# Shaping a Minibinder for a Fungal Methyltransferase

The target is a methyltransferase from the leotiomyceta fungi, or possibly one domain of it.

Target sequence: MSITRLDPVSQSPIPMDEGGPGSNQRDVSTTLNYYPADSGPPIPVIVGETTVTNKRPSIAFGVTVHDVTGRQSDYNLDKNGFQFIHHVSEEKTFDDEERITSLYYKEVEQLLKDVTGASKVIIFNHRARRGPSDWHNAGMNNRLNAGPLFKVHVDQSYDGARLVLDNLLPVESGGAVKHRYQIINVWRPIKTVLRDPLAVADARSVPDEDLLAACVLKPNGRSETWTVMPSASHRWFFKYKQQPDEVLLFKTFDSDKSVARRVPHSAFKDEKHDGDAYRESIEVRALVLY

Its site consists mostly of loops, which offer exposed backbone, small hydrophobic patches and several positive side chains. The binder is a helical protein of 81 residues.

Starting design: SKEQERLIKKDRELAVKFIKGSKDKETEAKVLRGFNKLVEYYKNGGDLNDFFKEMISQGDDDVDILFTVVDYMDDDDAFLF

Predicted complex (target, then binder):
Amino acid sequence: MSITRLDPVSQSPIPMDEGGPGSNQRDVSTTLNYYPADSGPPIPVIVGETTVTNKRPSIAFGVTVHDVTGRQSDYNLDKNGFQFIHHVSEEKTFDDEERITSLYYKEVEQLLKDVTGASKVIIFNHRARRGPSDWHNAGMNNRLNAGPLFKVHVDQSYDGARLVLDNLLPVESGGAVKHRYQIINVWRPIKTVLRDPLAVADARSVPDEDLLAACVLKPNGRSETWTVMPSASHRWFFKYKQQPDEVLLFKTFDSDKSVARRVPHSAFKDEKHDGDAYRESIEVRALVLY
Amino acid sequence: SKEQERLIKKDRELAVKFIKGSKDKETEAKVLRGFNKLVEYYKNGGDLNDFFKEMISQGDDDVDILFTVVDYMDDDDAFLF
């Protein structure tokens, strides 16, 4: 096993500005959009009301997002709530829903079983995001042209995770409460990520006091997410130039209170790449049962 | 285009199904009027990518409510701007 330079032509001068702390890493100083600490409890979003009625405040807060390149193995699901895994998918474009829900879902189910050792995996959602950074301004194609989300969030609060469980397994939910369960997102680049990368926080750096329940009321039920207040103590991570075979797993819930339970996440601006192609990603959400 | 027209029809059907679970006939009527405005905007040569921004900035509540419905109808983590 030897990593040697095989091409003398690659000796062209390399820019000396490597950025951030850590050897060969490219950390990014940026802002993330948090929920302001002095705004009180988040109002519910009521589907069927106007955007003005539903608007929640946000505040940009300066952070450094640390590149995990060369140190991916330092982070895992139990310790930090997230983990980067090498995994090659047979699906490459993710433009065929039938291939996603058949072939790709099977790959993700097996990946999650292999990583977690869980007995059962139920995939309940997927979302491709290929749209521009300002996709919320898009018209009717908003759902089909979804882009990155720039608000710091967790997809389910602790109560929100129970709502997901009860909806998916209404007969078994009483029994499932006795056994460990997780909700894990599997996030894969469709193409190399340059623009608007995904940041994940080390769950151990985000205490419960920084999380606020954010309810969404829908005609057919309700959901609840975490929105997050800013703190300089939050530690943010990403993989620079994340490739399609570099899959990010991150928890949104774990019923085991002795390990990492939920990972705040957000897209962020890396200004050097604002002129590059839109980010393209596929995300799968799964209920993981033990 | 034919593809855009098909997507409008599909989204209308999905939104109607989604909102029918509510007991709020007034909201359903606003959503349907919003879709009628979307179709008219498209037929008049409007760019569908600009529809919601333009109409909401003009204070059109039907389109504003349509936006919140279509934004959330199959994704719990969509966030309003």
């Amino acid at each position: 096993m030897s990593i040697t330079r095989l091409d003398p032509v690659s000796q062209s001068p390399i820019p000396m500005d490597e950025g951030g702390p850590g050897s060969n890493q490219r950390d990014v100083s940026t802002t993330l959009n948090y929920y302001p600490a002095d705004s009180g409890p988040p109002i519910p979003v009521i589907v069927g009301e106007t955007t003005v009625t539903n608007k929640r405040p946000s505040i940009a807060f300066g952070v450094t997002v640390h590149d995990v390149t060369g140190r991916q193995s330092d982070y895992n699901l139990d310790k930090n709530g997230f983990q980067f895994i090498h995994h090659v998918s047979e699906e490459k474009t993710f433009d065929d829903e039938e291939r996603i829900t058949s072939l790709y879902y099977k790959e993700v189910e097996q990946l999650l079983k292999d990583v977690t050792g869980a007995s059962k995996v139920i995939i309940f959602n997927h979302r491709a995001r290929r749209g521009p950074s300002d996709w919320h301004n898009a018209g009717m194609n908003n759902r089909l042209n979804a882009g990155p989300l720039f608000k710091v969030h967790v997809d389910q609060s602790y109560d929100g995770a129970r709502l997901v469980l009860d909806n998916l397994l209404p007969v078994e939910s009483g029994g499932a409460v006795k056994h460990r369960y997780q909700i894990i997102n599997v996030w894969r680049p469709i193409k190399t990520v340059l623009r608007d990368p995904l940041a994940v926080a080390d769950a151990r750096s985000v205490p419960d006091e920084d999380l606020l329940a954010a309810c969404v009321l829908k005609p057919n039920g309700r959901s609840e997410t975490w929105t997050v207040m800013p703190s300089a103590s939050h530690r943010w991570f990403f993989k620079y130039k994340q490739q399609p075979d570099e899959v990010l797993l991150f928890k949104t819930f774990d019923s085991d209170k002795s390990v990492a339970r939920r990972v705040p996440h957000s897209a962020f601006k890396d200004e050097k790449h604002d002129g590059d192609a839109y980010r393209e990603s596929i995300e799968v959400r799964a209920l993981v049962l033990y | 285009s034919k593809e855009q027209e098909r997507l409008i029809k599909k989204d209308r059907e999905l939104a109607v199904k989604f909102i029918k679970g509510s007991k709020d006939k007034e909201t359903e009527a606003k959503v349907l009027r919003g879709f009628n405005k979307l179709v008219e905007y498209y037929k008049n040569g409007g760019d569908l990518n600009d529809f919601f921004k333009e109409m909401i900035s003009q204070g059109d509540d039907d389109v504003d409510i349509l936006f919140t419905v279509v934004d959330y109808m199959d994704d719990d983590d969509a966030f309003l701007f």

All structures and effects on binding described here are computed rather than measured. Each variant is made from the working design, the best so far, and compared with it.

## Helix 4 and the target's G48–T51 stretch

What does D64E, which lengthens an acidic side chain in binder helix 4, do?

Result: Predicted affinity decreases. Binder D64 rests against target T50 and T51 and hydrogen-bonds to T51, including its backbone. With glutamate, the binder cannot be placed reliably, suggesting that reach matters even when charge is preserved.

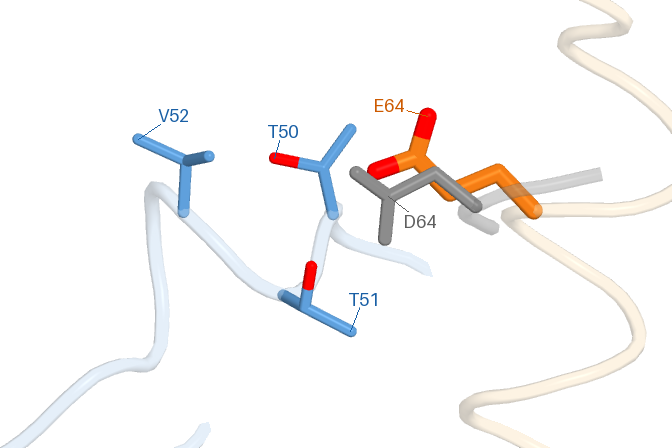
D64E beside target T50, T51 and V52, with the old side chain gray, the new one orange and target residues blue. Throughout, dashed lines are the polar contacts of just the one model drawn; the text follows the consensus of the predictions, so the two can differ.

How does F67L, an aromatic-to-aliphatic replacement in the same helix, fare?

Result: It is expected to enhance affinity and joins the working design. Phenylalanine lies against target T51, whereas leucine only grazes it, and binder D71 loses a hydrogen bond to target N142. These contacts do not explain the gain, though a smaller side chain may be easier to accommodate.

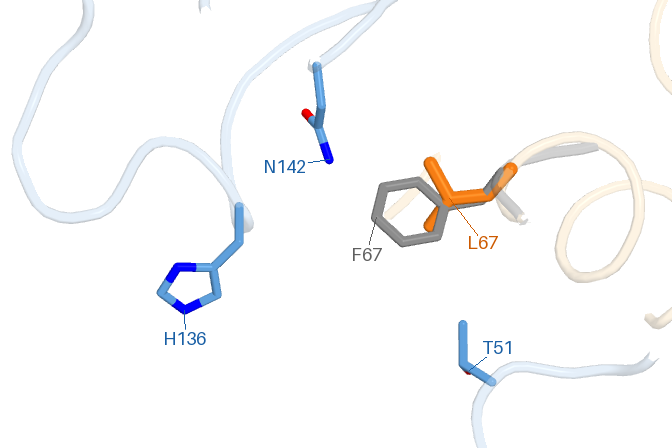
F67L with target T51, H136 and N142.

What about D64N, which keeps the side chain's size and removes its charge?

Result: Predicted affinity decreases sharply. Aspartate's hydrogen bonds to target T51 give way to an uncertain binding arrangement. Asparagine swaps an acceptor oxygen for a donor group, so the two variants at this position together suggest a need for a short carboxylate.

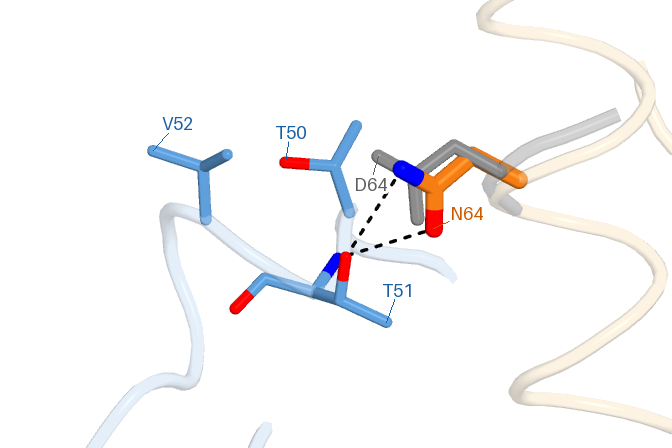
D64N with target T50, T51 and V52.

Next door, what happens when I65H introduces a polar ring?

Result: Predicted affinity increases, and H65 is carried forward. Isoleucine touches target G48, while histidine hydrogen-bonds to its backbone and lies against target E49 and T50. The new bond may help, but other contacts change too: binder F18 and T27 reach target G48, and F18 leaves target K218 and N220.

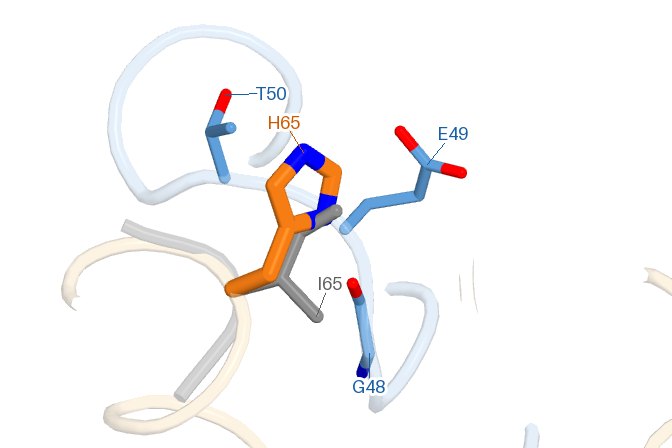
I65H with target G48, E49 and T50.

## Toward the binder's two ends

What follows from combining D61S in helix 4, A78T in helix 5 and F81Q at the binder's tail?

Result: The combination is predicted to be very harmful. Position 61 loses its faint contact with target T50. Position 78 moves from target V216 to H153, D155 and R285, and position 81 trades target T51 for a backbone hydrogen bond with K151. The binder shifts, and its D75 and D76 lose salt bridges to target R127 and K218. Those losses may outweigh the new contacts, but no single replacement can be blamed.

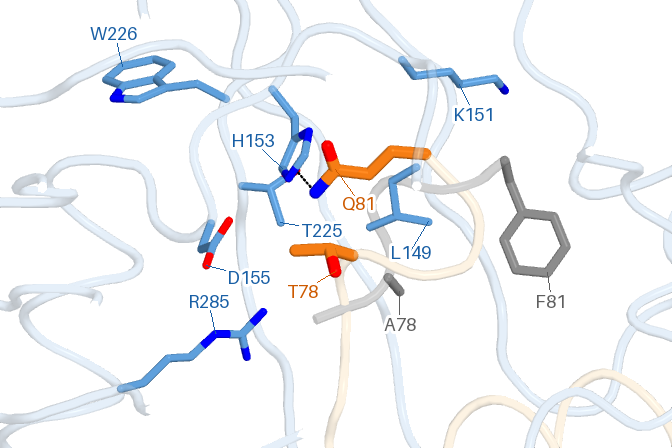
F81Q and A78T among target residues including K151, H153, D155 and R285.

At the other end, how does Q4E in helix 1 compare?

Result: It is expected to reduce affinity greatly. Glutamine only brushes target L144, and glutamate finds no lasting partner. The binder shifts, breaking the backbone hydrogen bond between its K53 and target G139, so the added charge may act indirectly.

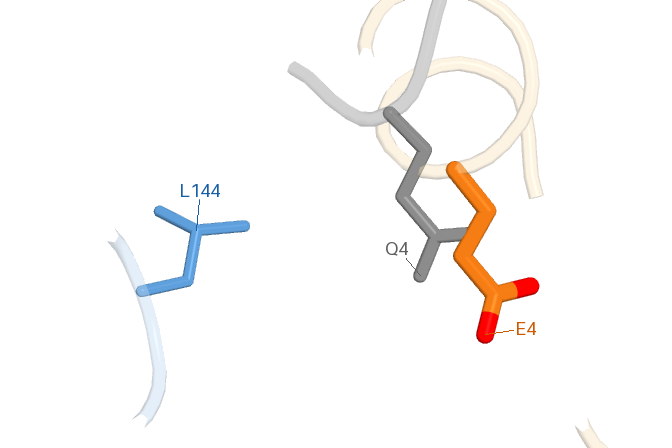
Q4E with target L144.

## Helices 3 and 4 and the target's H136–L144 loop

What does F52T, a small polar replacement in binder helix 3, bring?

Result: Predicted affinity falls steeply. Phenylalanine covers target G139, whereas the threonine variant has no dependable placement. Glycine leaves its backbone accessible, and a broad ring plausibly covers that surface better.

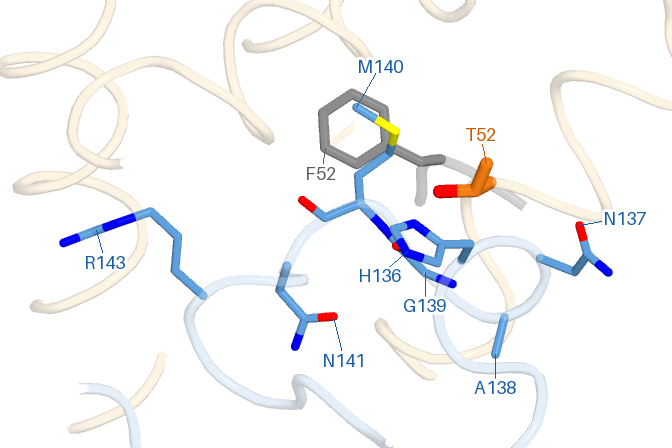
F52T beside the target loop, including A138, G139, M140 and R143.

How does the binder respond to D71E in helix 4?

Result: This replacement is predicted to be strongly harmful. In the current working design, D71 again hydrogen-bonds to target N142, but glutamate only skims target H136 and N142. Binder K53 also loses its hold on target G139. The longer acid seems to fit this loop poorly, despite a new salt bridge between binder D74 and target R143.

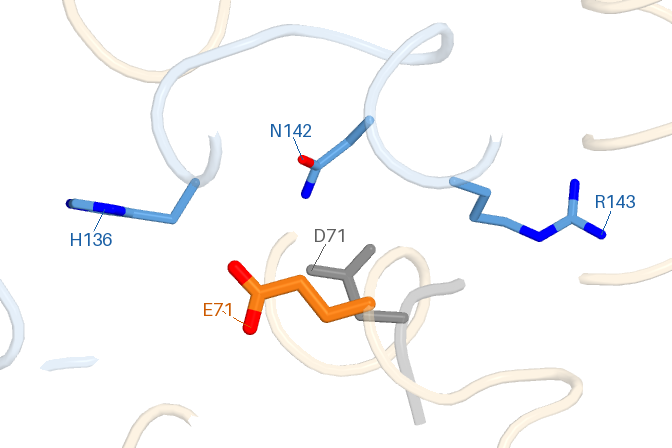
D71E with target H136, N142 and R143.

Back in helix 3, what comes of exchanging one ring for another with F51H?

Result: A large decrease in affinity is predicted. Binder F51 has no persistent contact with the target, yet histidine leaves the complex poorly defined. Interface contacts cannot explain this; phenylalanine may support the binder's own fold.

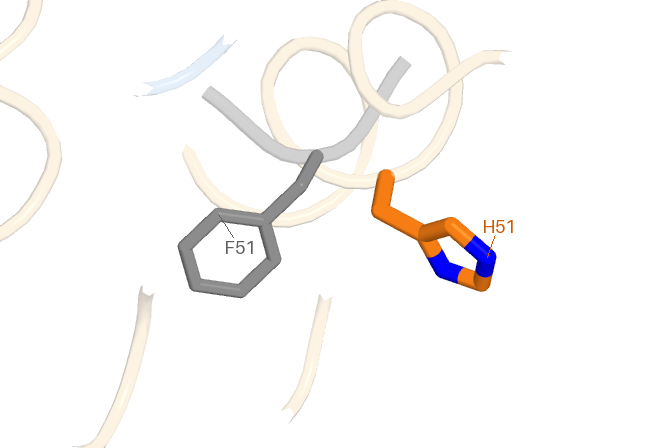
F51H, with the old binder laid onto the new pose and no target residue close enough to draw.

## Helix 1 and the loop after it

What is the effect of S22D, which puts an acid in this binder loop?

Result: Predicted affinity drops markedly. Serine sits at the fringe of target P219, and with aspartate no convincing arrangement emerges. A charge may be costly beside proline's nonpolar ring.

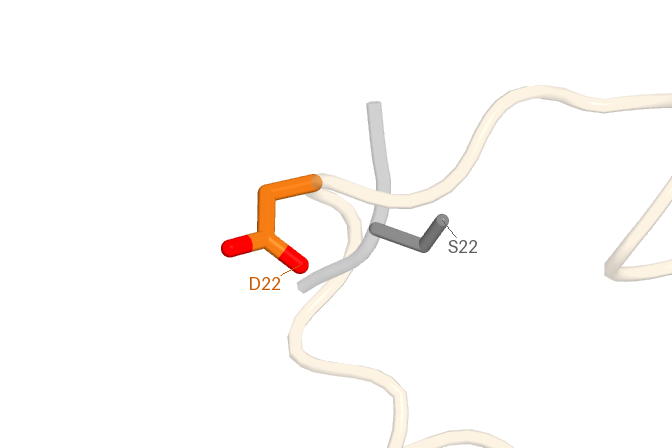
S22D, with the old binder overlaid on the new pose and no target residue near enough to show.

And F18S, which removes a ring from helix 1?

Result: It is expected to reduce affinity severely. Binder F18 spans target V47, G48 and P219, bridging two loops. With serine the binder's position becomes uncertain, probably because so small and polar a group cannot fill that hydrophobic space.

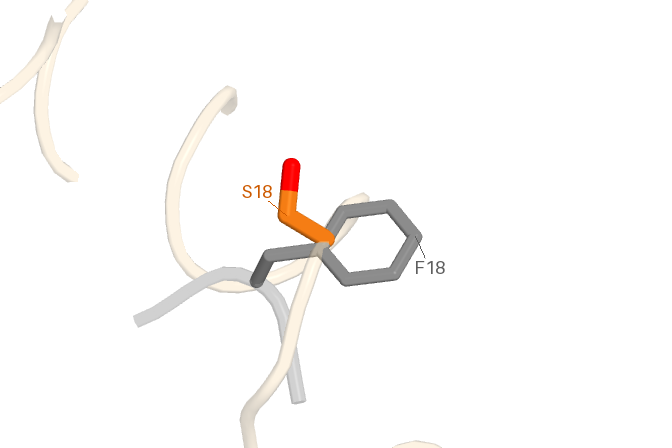
F18S, with the old binder superimposed on the new pose and no target residue within drawing range.

## Across the binding face

How do K53S in helix 3 and H65I and D71M in helix 4 perform together?

Result: Predicted affinity increases, and all three enter the working design. Binder S53 stays against target G139, but the backbone hydrogen bond moves from G139 to A138. The restored I65 gives up histidine's hydrogen bond and lies along target G48, E49 and T50. Binder M71 exchanges aspartate's bond to target N142 for contact with R143, whose long side chain may suit methionine. No replacement is isolated here, so this does not show that isoleucine beats histidine at position 65.

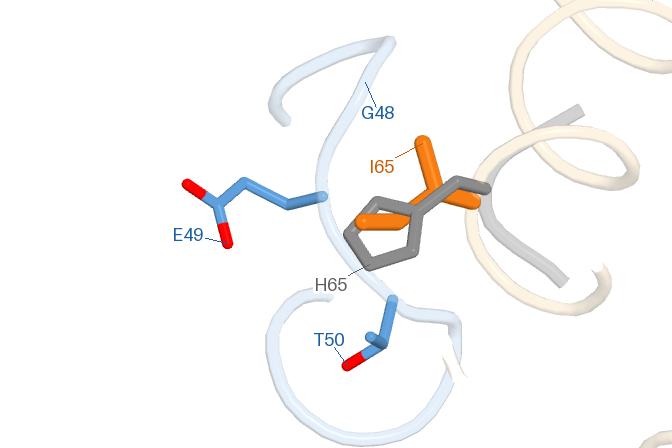
H65I with target G48, E49 and T50.

What happens when F18Y and G21A in helix 1 accompany T68N in helix 4?

Result: The set is predicted to be harmful. The binder shifts, with Y18 keeping target V47 and P219 but losing G48. Binder A21 meets target P219 and N220, where glycine hardly reached P219. Binder N68 loses threonine's hydrogen bonds to the backbone of target G48 and E49 and makes only glancing contacts. That loss is a plausible cause, though the three effects cannot be separated.

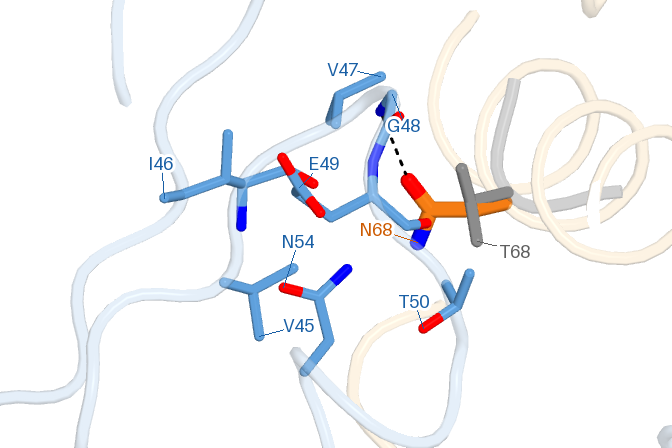
T68N with target residues including V47, G48, E49 and N54.

In helix 5, what does the polar replacement L80Q do?

Result: Predicted affinity decreases greatly. Leucine nestles against target L149 and H153, while glutamine keeps L149 and trades H153 for H136. As the binder shifts, its F18 and T27 both leave target G48. A nonpolar side chain here may help seat the whole binder.

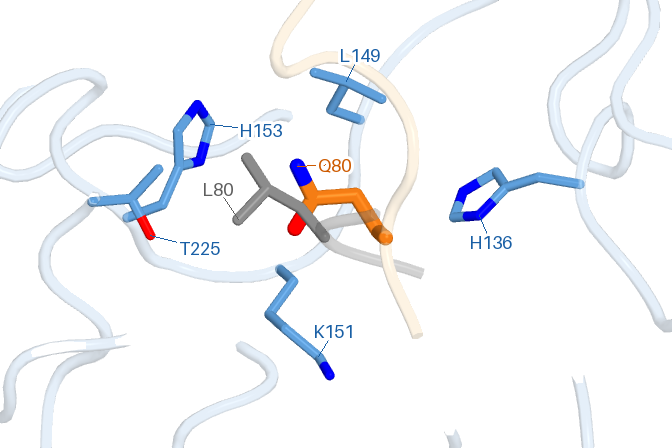
L80Q with target residues including H136, L149 and H153.

How does S22W, a bulky replacement in the loop after helix 1, turn out?

Result: It is expected to reduce affinity. Tryptophan engages target P219 more fully than serine does, but the binder moves, pulling its F18 and T27 off target G48 and its L7 off target R143. The local gain appears to cost more elsewhere.

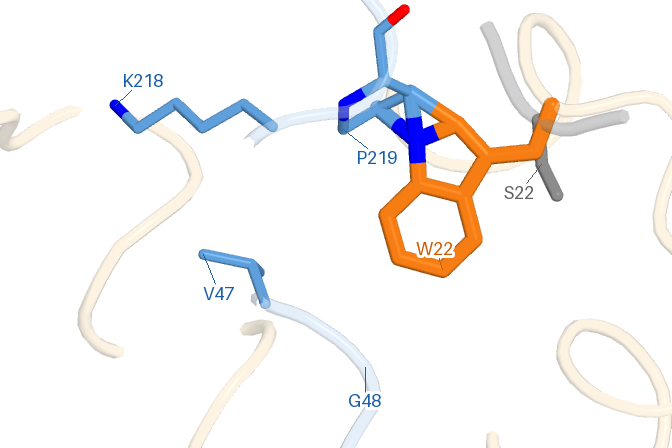
S22W with target V47, G48, K218 and P219.

## The whole interface

The best design carries K53S, F67L and D71M, with position 65 back to isoleucine. Its predicted affinity is far higher than the starting design's, and its interface is modelled with confidence.

Final design: SKEQERLIKKDRELAVKFIKGSKDKETEAKVLRGFNKLVEYYKNGGDLNDFFSEMISQGDDDVDILLTVVMYMDDDDAFLF

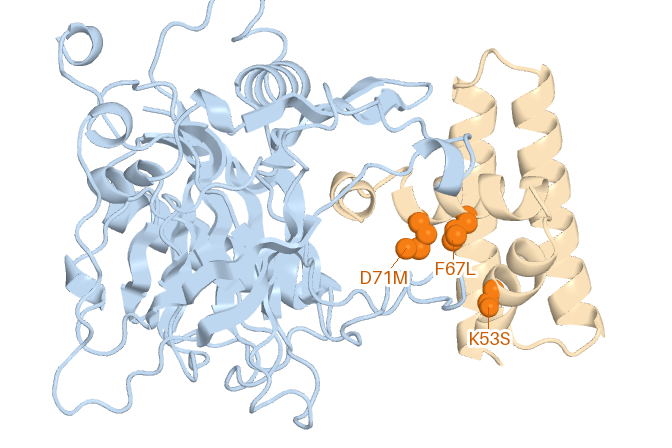
The final complex, with the target pale blue, the binder pale orange and side chains that differ from the start as orange spheres.

What, then, does this target want? Along its G48–T51 stretch, the predictions favor short hydrogen-bonding side chains: aspartate at binder position 64 and, less certainly, threonine at 68. Leucine is preferred to phenylalanine at 67, and both histidine and isoleucine appear in favored designs at 65.

The predictions also favor hydrophobic groups, with binder F18 between target V47 and P219, F52 beside target R143, L80 against target L149 and H153, and F51 perhaps supporting the fold. Binder S53 and M71 are supported only as part of a combination. Binder D75, D76 and D77, never varied here, supply negative charge opposite target R127, K218, R129 and R285.

The changes to avoid are glutamate at binder positions 4, 64 or 71, asparagine at 64, an acid or a bulky ring at 22, and polar replacements for those phenylalanines and L80. An added contact is unlikely to raise predicted affinity if it displaces the rest of the interface.